# An antibody Fv against a ribonuclease P protein

The target was the ribonuclease P protein component from Rhodobacterales.

Target sequence: MTPPEAPVDGKNHPGDMPPAASVCAPEPLTVLRKRSDFLKAARACRQGTSSMMVQARKRAPDEANGIRVGFTCSKKVGNAVARNRAKRRLREAARAVLPVNGQDGWDYVLIGRAEVTAARPFDLLAADLRYALRKIHGAGT

Starting Fv, with heavy (HC) and light (LC) chains each numbered sequentially: VH: QVQLQESGPGLVKPSETLSLTCSISGVSIRSQDASWIRQSPGKGLEWIGYIDVIEDTSYNPSLKSRLTISVDTSKNQFSLKITSVTAADTAVYYCASDEHYGTEEDDYWGQGTPVTVSS VL: EIVLTQSPATLSVSPGGRASLSCRASQSIGDGFSWYQQKPGQAPRLVIYGASKRATDISPRFSGSRSGTDFNLTISRMQSGDFAVYFCQQTESRHITFGQGTKLEIK

A model of the two together, with the target as the first chain:
């Protein structure tokens, strides 16, 4: 099967300003950086999986909107290379899953298992995150 | 103030199981990576193992077949079991923890509890 | 297994003096290295982590350094509370190990 043909474009006219990606285009996931936000999530809901632990906290009504996510891996489980690779893979899983399966107004912290997180096939890593979100939001609300 | 306190029998008979508990106050064990370390009389420090915030364990290979480290988050405690003990297991046992979510490394240690393995 | 070898076994230093303690790793461990102080009857206390960073509330008189697999702890202007046993530790591998200790005593 060949790729789709090039778009047939009969009219490209200056004159209408394209909507600037309405400067309010959907925001990417906000990354948690403050230690206090991580500690709050650690005391809230949690769900383990084969490849990660997911902690989840509903923010107060007057806090910022949107989905926020943090990433960590124990400093004592593996070396810096392994920890960084695990975090990178968790970021990719979060980007694929949280916009669809996460909830606005929630903080999530994904905690990598240094060897397993790095080695698990990506589709299964993403499925683990979906499972955790289902258990956190569906079974316990 | 974060405090760790070891508890358990100070005397254990050979071939039996050494069982210790560490109680944590001042912080939730859910934010801590937890470790057991021992120190023999006249010898250096020996790392036994740890259990992290997601309950993954890593054990000293020379002890691994006899070790269990576990956590009870509802009691804010973690524990150590060593089966089939011998005189070589006589030591002062320390529990320790460090903040998983911290940006600077620091740790907390219990005061240590002596355990003697003797008939 | 990563072996840490400390030297000397015992170091005698006059109060106000300067101590230099060594620890050598059997293989590369980067900055996955710490120094601990232990006074009689007490648990070990973290002094240096990441090879050169001082732990909370540790005096600037304590300084750690690394050159390859050789690690040093230097203590300037020795005070009475500095006389203790010092242990090095590596956390680069999942099998965490300690050095055998250096006793720092009053000369």
């Amino acid at each position: 099967m060949t790729p789709p043909e090039a778009p047939v474009d009969g009219k490209n006219h200056p004159g209408d300003m394209p909507p600037a990606a309405s400067v309010c285009a959907p925001e990417p996931l906000t990354v948690l950086r403050k230690r206090s936000d991580f500690l709050k999530a650690a005391r809230a809901c949690r769900q383990g999986t084969s490849s990660m632990m997911v902690q989840a906290r509903k923010r107060a009504p007057d806090e910022a909107n949107g989905i926020r996510v943090g990433f960590t891996c124990s400093k004592k489980v593996g070396n810096a290379v392994a920890r960084n690779r695990a975090k990178r893979r968790l970021r990719e899983a979060a980007r694929a899953v949280l916009p669809v399966n996460g909830q606005d107004g929630w903080d999530y912290v994904l905690i990598g298992r240094a060897e397993v997180t790095a080695a698990r096939p990506f589709d299964l890593l993403a499925a683990d995150l979906r499972y955790a979100l289902r258990k956190i939001h569906g079974a316990g609300t | 103030q974060v405090q760790l306190q070891e508890s358990g029998p100070g005397l254990v008979k050979p071939s039996e199981t050494l069982s210790l508990t560490c109680s944590i106050s001042g912080v939730s064990i859910r934010s801590q990576d937890a470790s057991w370390i021992r120190q023999s009389p006249g010898k250096g420090l020996e790392w036994i193992g740890y259990i992290d915030v997601i309950e993954d364990t890593s054990y000293n290979p020379s002890l691994k077949s006899r070790l269990t480290i576990s956590v009870d988050t509802s009691k804010n405690q973690f524990s150590l079991k060593i089966t089939s003990v011998t005189a070589a297991d006589t030591a002062v046992y320390y529990c320790a923890s460090d903040e998983h979510y911290g940006t600077e490394e620091d740790d907390y240690w219990g005061q240590g509890t002596p355990v003697t393995v003797s008939s | 297994e990563i072996v840490l070898t400390q030297s000397p076994a015992t170091l005698s230093v006059s109060p106000g003096g300067r101590a230099s303690l060594s620890c050598r790793a059997s293989q590369s461990i980067g900055d996955g290295f710490s120094w601990y102080q232990q006074k009689p009857g007490q648990a070990p206390r973290l002094v240096i982590y990441g090879a050169s960073k001082r732990a909370t509330d540790i005096s600037p008189r304590f300084s750690g350094s690394r050159s390859g697999t050789d690690f040093n702890l230097t203590i300037s202007r020795m005070q009475s509370g500095d006389f203790a046993v010092y242990f090095c530790q590596q956390t680069e591998s999942r099998h965490i190990t300690f050095g055998q200790g250096t006793k720092l005593e009053i000369k």

However plausible, the structures and binding effects described here were computed, not measured.

## CDR-H3 at the target surface

The binder with HC G102I was predicted to bind about as avidly as the starting design. HC Gly102 had grazed the target's helical Arg35, whereas isoleucine found no steady partner, and HC Tyr101 lost its packing on target Leu39. The added bulk apparently offered nothing, and glycine stayed.

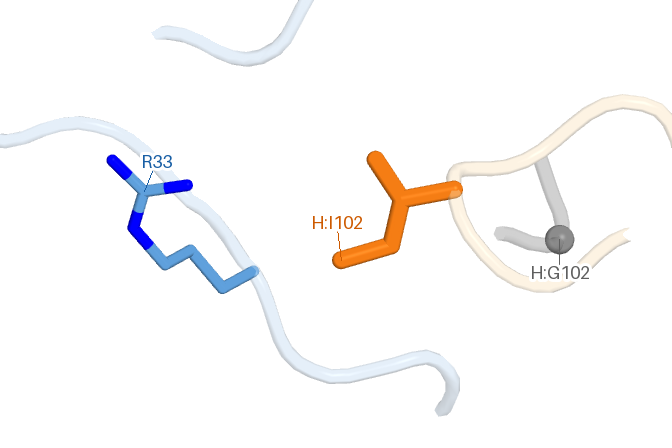
HC G102I near target Arg33, with the old binder laid onto the new pose, the old side chain gray, the new one orange and the target blue. Throughout, dashed lines are the polar contacts of just the one model drawn; a bond that most other predictions lack is treated as absent in the text.

For HC D98N, the model expected binding to hold. The aspartate had no steady target contact, and its neutral counterpart only brushed target Lys76. The charge seemed to matter little at this stage, and the substitution was not kept.

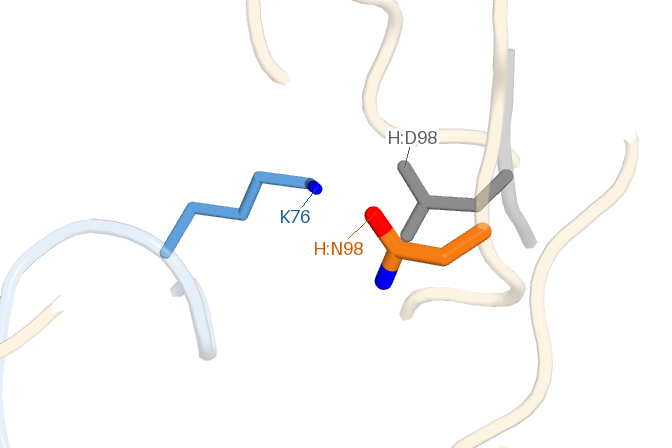
HC D98N beside target Lys76.

Against the best design so far, HC H100F lost on predicted binding. HC His100 had packed on target Thr72, Cys73 and Ser74 and hydrogen-bonded to Thr72. Phenylalanine preserved that packing and reached target Ile111, but its ring could form no such bond. The polar contact was probably worth more than the extra nonpolar surface.

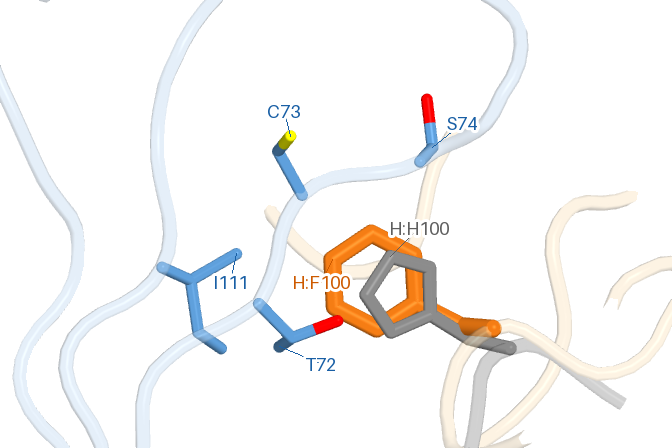
HC H100F with target Thr72, Cys73, Ser74 and Ile111.

## CDR-H2 and CDR-L1

With HC D52L, the binder held the target more firmly in the prediction. In CDR-H2, the aspartate had packed on target Ser74 alone, while leucine also lay against Lys76. The backbones of HC Glu99 and HC His100 gained hydrogen bonds to target Lys75 and Thr72, respectively. A lysine's hydrocarbon stem can make a good partner for leucine, which may explain the gain. The substitution was carried forward.

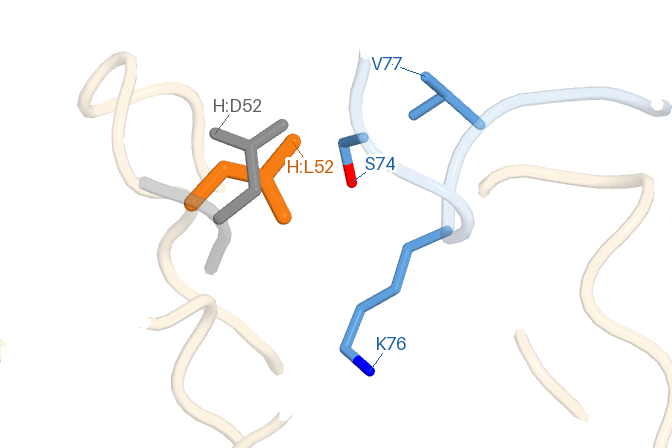
HC D52L with target Ser74, Lys76 and Val77.

Swapped into the best design so far, LC D31W impaired predicted binding. This CDR-L1 aspartate had hydrogen-bonded to the backbone of target Ala80, but tryptophan made no steady contact. HC His100 also lost its packing and backbone bond with target Thr72. A useful polar contact had apparently been traded for an idle ring.

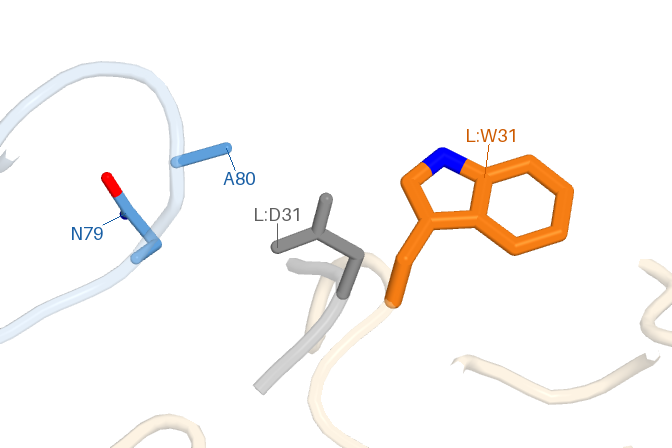
LC D31W near target Asn79 and Ala80.

The binder with HC Y50V was expected to bind less avidly than the best design so far. HC Tyr50 had packed on target Lys76, and the much shorter valine made no steady contact. A new salt bridge between LC Arg94 and target Glu115 did not appear to compensate.

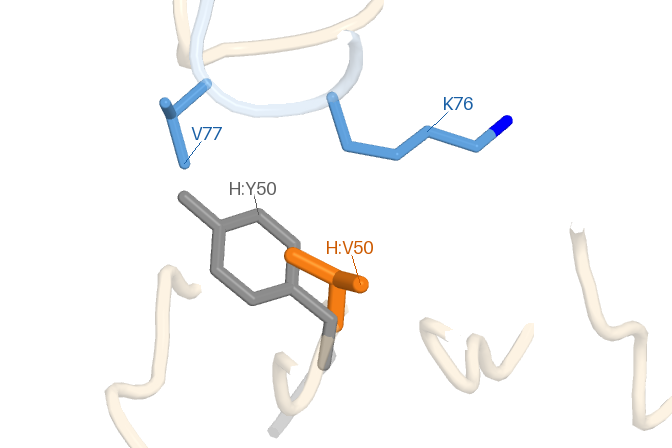
HC Y50V near target Lys76 and Val77.

For HC V53T, the model expected binding to fall. The valine had lightly touched target Arg46, Met53, Gln55 and Ile111, all on strands. Threonine packed on Met53 and Ile111, while neighboring HC Ile54 left those residues and Arg113 for Arg46. The hydroxyl may have suited this greasy patch poorly, or the rearrangement itself may have been costly.

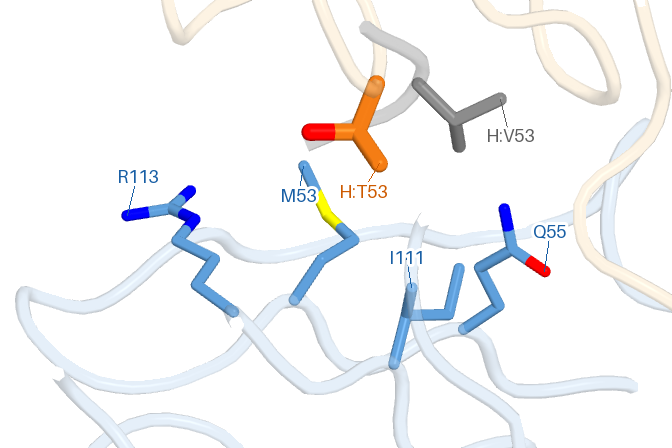
HC V53T with target Met53, Gln55, Ile111 and Arg113.

Against the best design so far, HC Y50Q was predicted to lose on binding. Glutamine only skimmed target Lys76 and Val77, and HC Leu52 lost its own packing on Lys76. Since neither valine nor glutamine could replace it, tyrosine's broad ring probably provided the surface on which the lysine rested.

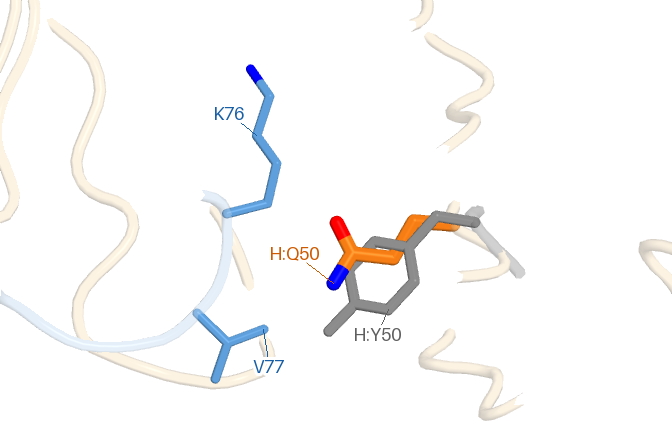
HC Y50Q near target Lys76 and Val77.

With LC G32D, the modelled binder held the target less firmly. Glycine had grazed target Asn79, and aspartate added only glancing contacts with Ala80 and Arg83, forming no salt bridge. Adjacent LC Asp31 lost its bond to the Ala80 backbone, suggesting that a side chain here disturbed the loop.

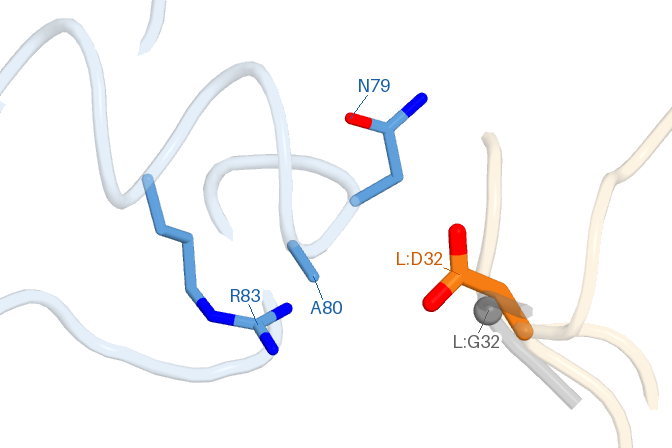
LC G32D with target Asn79, Ala80 and Arg83.

Swapped into the best design so far, HC V53I left predicted binding about the same. Isoleucine made the same light contacts as valine with target Arg46, Met53, Gln55 and Ile111. Taken with the threonine result, this suggested that nonpolar character mattered more than exact size. Valine was retained.

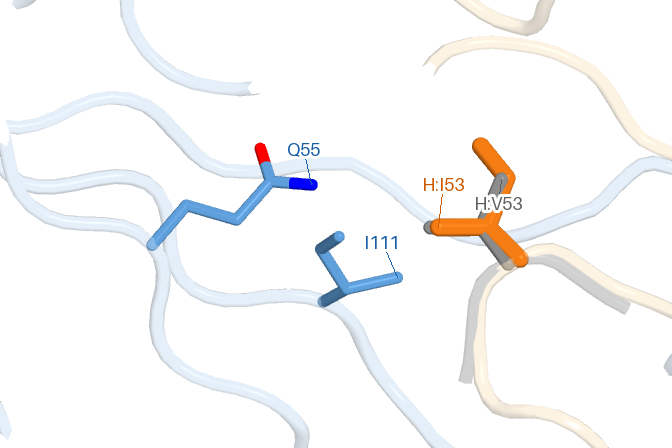
HC V53I with target Gln55 and Ile111.

The binder with HC I54S was predicted to bind more avidly than the best design so far. Isoleucine had packed on target Met53, Ile111 and Arg113, and serine kept only Ile111. However, HC Asp56 now packed on Arg113 and hydrogen-bonded to the backbone of target Ala114. The smaller residue may have let CDR-H2 settle against this target loop, outweighing losses elsewhere, including the LC Asp31 bond. Serine was carried forward with HC Leu52.

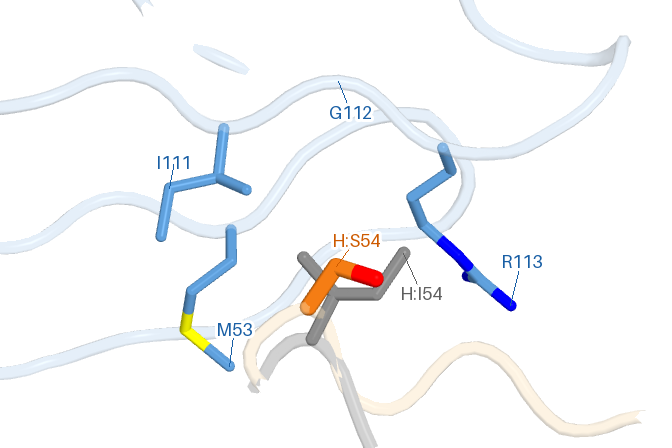
HC I54S with target Met53, Ile111, Gly112 and Arg113.

## CDR-H1 and CDR-H3

For HC D33T, the model expected binding to fall sharply. In CDR-H1, the aspartate had hydrogen-bonded to target Ser74, whereas threonine packed on Lys76 instead. The backbones of HC Glu99 and HC Gly102 also lost their bonds to target Lys75. The carboxylate probably anchored a wider polar network that a shorter, neutral side chain could not sustain.

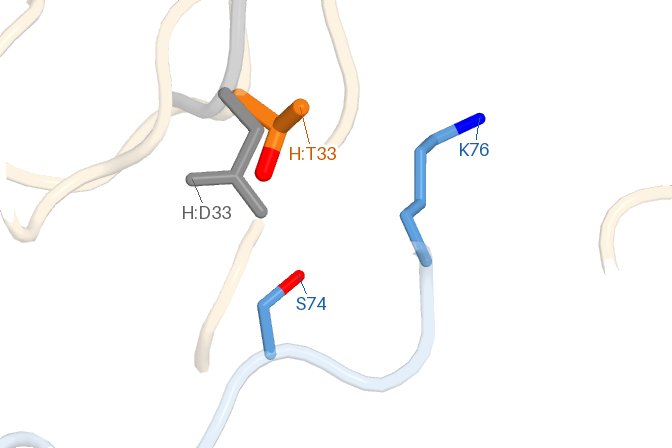
HC D33T with target Ser74 and Lys76.

Against the best design so far, HC R30F won on predicted binding. The arginine had packed on target Ala42 and hydrogen-bonded to the backbones of Arg43 and Ala44, but it lay close to the like charge of Arg46. Phenylalanine gave up those bonds, packed on both Ala42 and Arg46, and bonded through its backbone to target Gln55. HC Val27 also gained packing on target Leu39. Replacing repulsion with a ring against the arginine plausibly drove the gain, and the substitution was kept.

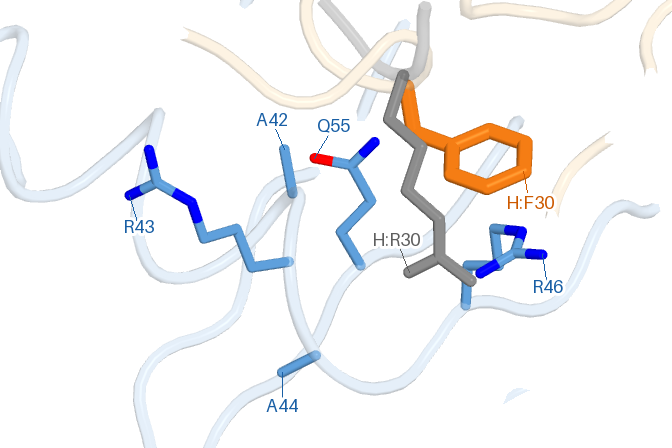
HC R30F with target Ala42, Arg43, Ala44, Arg46 and Gln55.

With HC E105D, the binder was computed to hold the target less firmly. This CDR-H3 glutamate had packed on target Lys75 and formed a salt bridge with it. Aspartate carried the same charge but made no steady contact, presumably because it was one methylene too short.

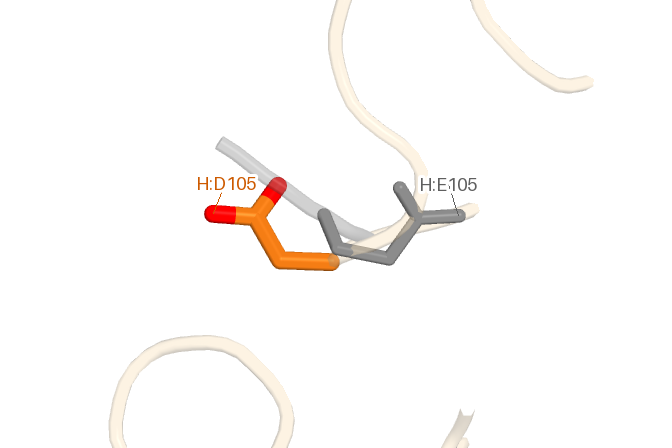
HC E105D, with the old binder laid onto the new pose and no target residue close enough to be drawn.

Swapped into the best design so far, HC S28M weakened predicted binding. This CDR-H1 serine had brushed target Ala42 and Arg43, and methionine brushed only Arg43. HC Phe30 lost its bond to target Gln55 and HC Ser54 its packing on Arg113, but the light chain gained hydrogen bonds, so the contacts did not clearly explain the result.

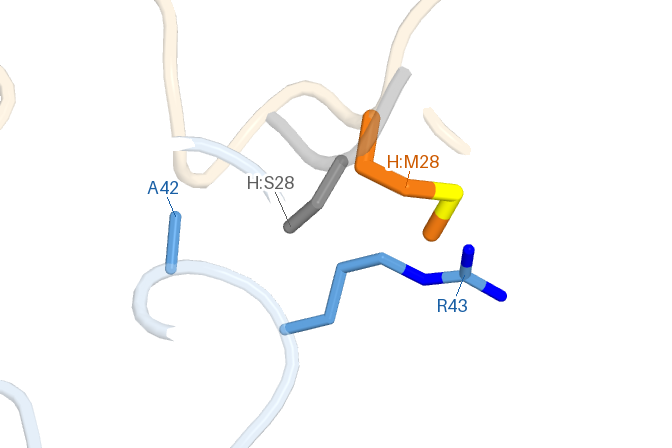
HC S28M near target Ala42 and Arg43.

## The interface as a whole

The best design overall combined HC D52L, I54S and R30F with an unchanged light chain. It was predicted to bind far better than the start, through a confidently modelled interface.

Final sequence: VH: QVQLQESGPGLVKPSETLSLTCSISGVSIFSQDASWIRQSPGKGLEWIGYILVSEDTSYNPSLKSRLTISVDTSKNQFSLKITSVTAADTAVYYCASDEHYGTEEDDYWGQGTPVTVSS VL: EIVLTQSPATLSVSPGGRASLSCRASQSIGDGFSWYQQKPGQAPRLVIYGASKRATDISPRFSGSRSGTDFNLTISRMQSGDFAVYFCQQTESRHITFGQGTKLEIK

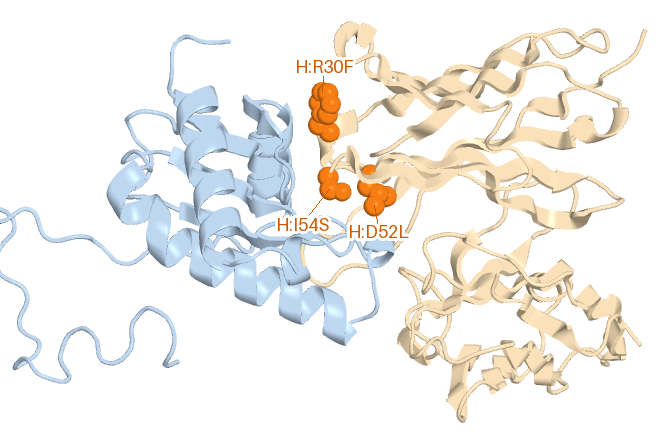
The final complex, with the target pale blue, the binder pale orange and side chains that differ from the start as orange spheres.

The predictions favored a precise fit around target residues Thr72 to Lys76. Above all, they favored HC Asp33 bonding to Ser74, along with HC His100 bonding to Thr72 and a glutamate at HC 105 long enough to reach Lys75. The target's Lys76 was best served by an aromatic residue at HC 50 and an aliphatic one at HC 52.

Elsewhere, they favored a neutral ring at HC 30 against target Arg46, a nonpolar residue at HC 53, and a small one at HC 54 beside HC Asp56, which paired with target Arg113. HC Val27 and HC Tyr101 covered the target helix around Leu39, though neither was varied.

The predictions argued against placing positive charge beside the target's Arg46, shortening side chains that reached its lysines, or trading the hydrogen bonds of HC Asp33 and HC His100 for packing. Larger residues at HC 28, HC 102, LC 31 and LC 32 brought no predicted benefit.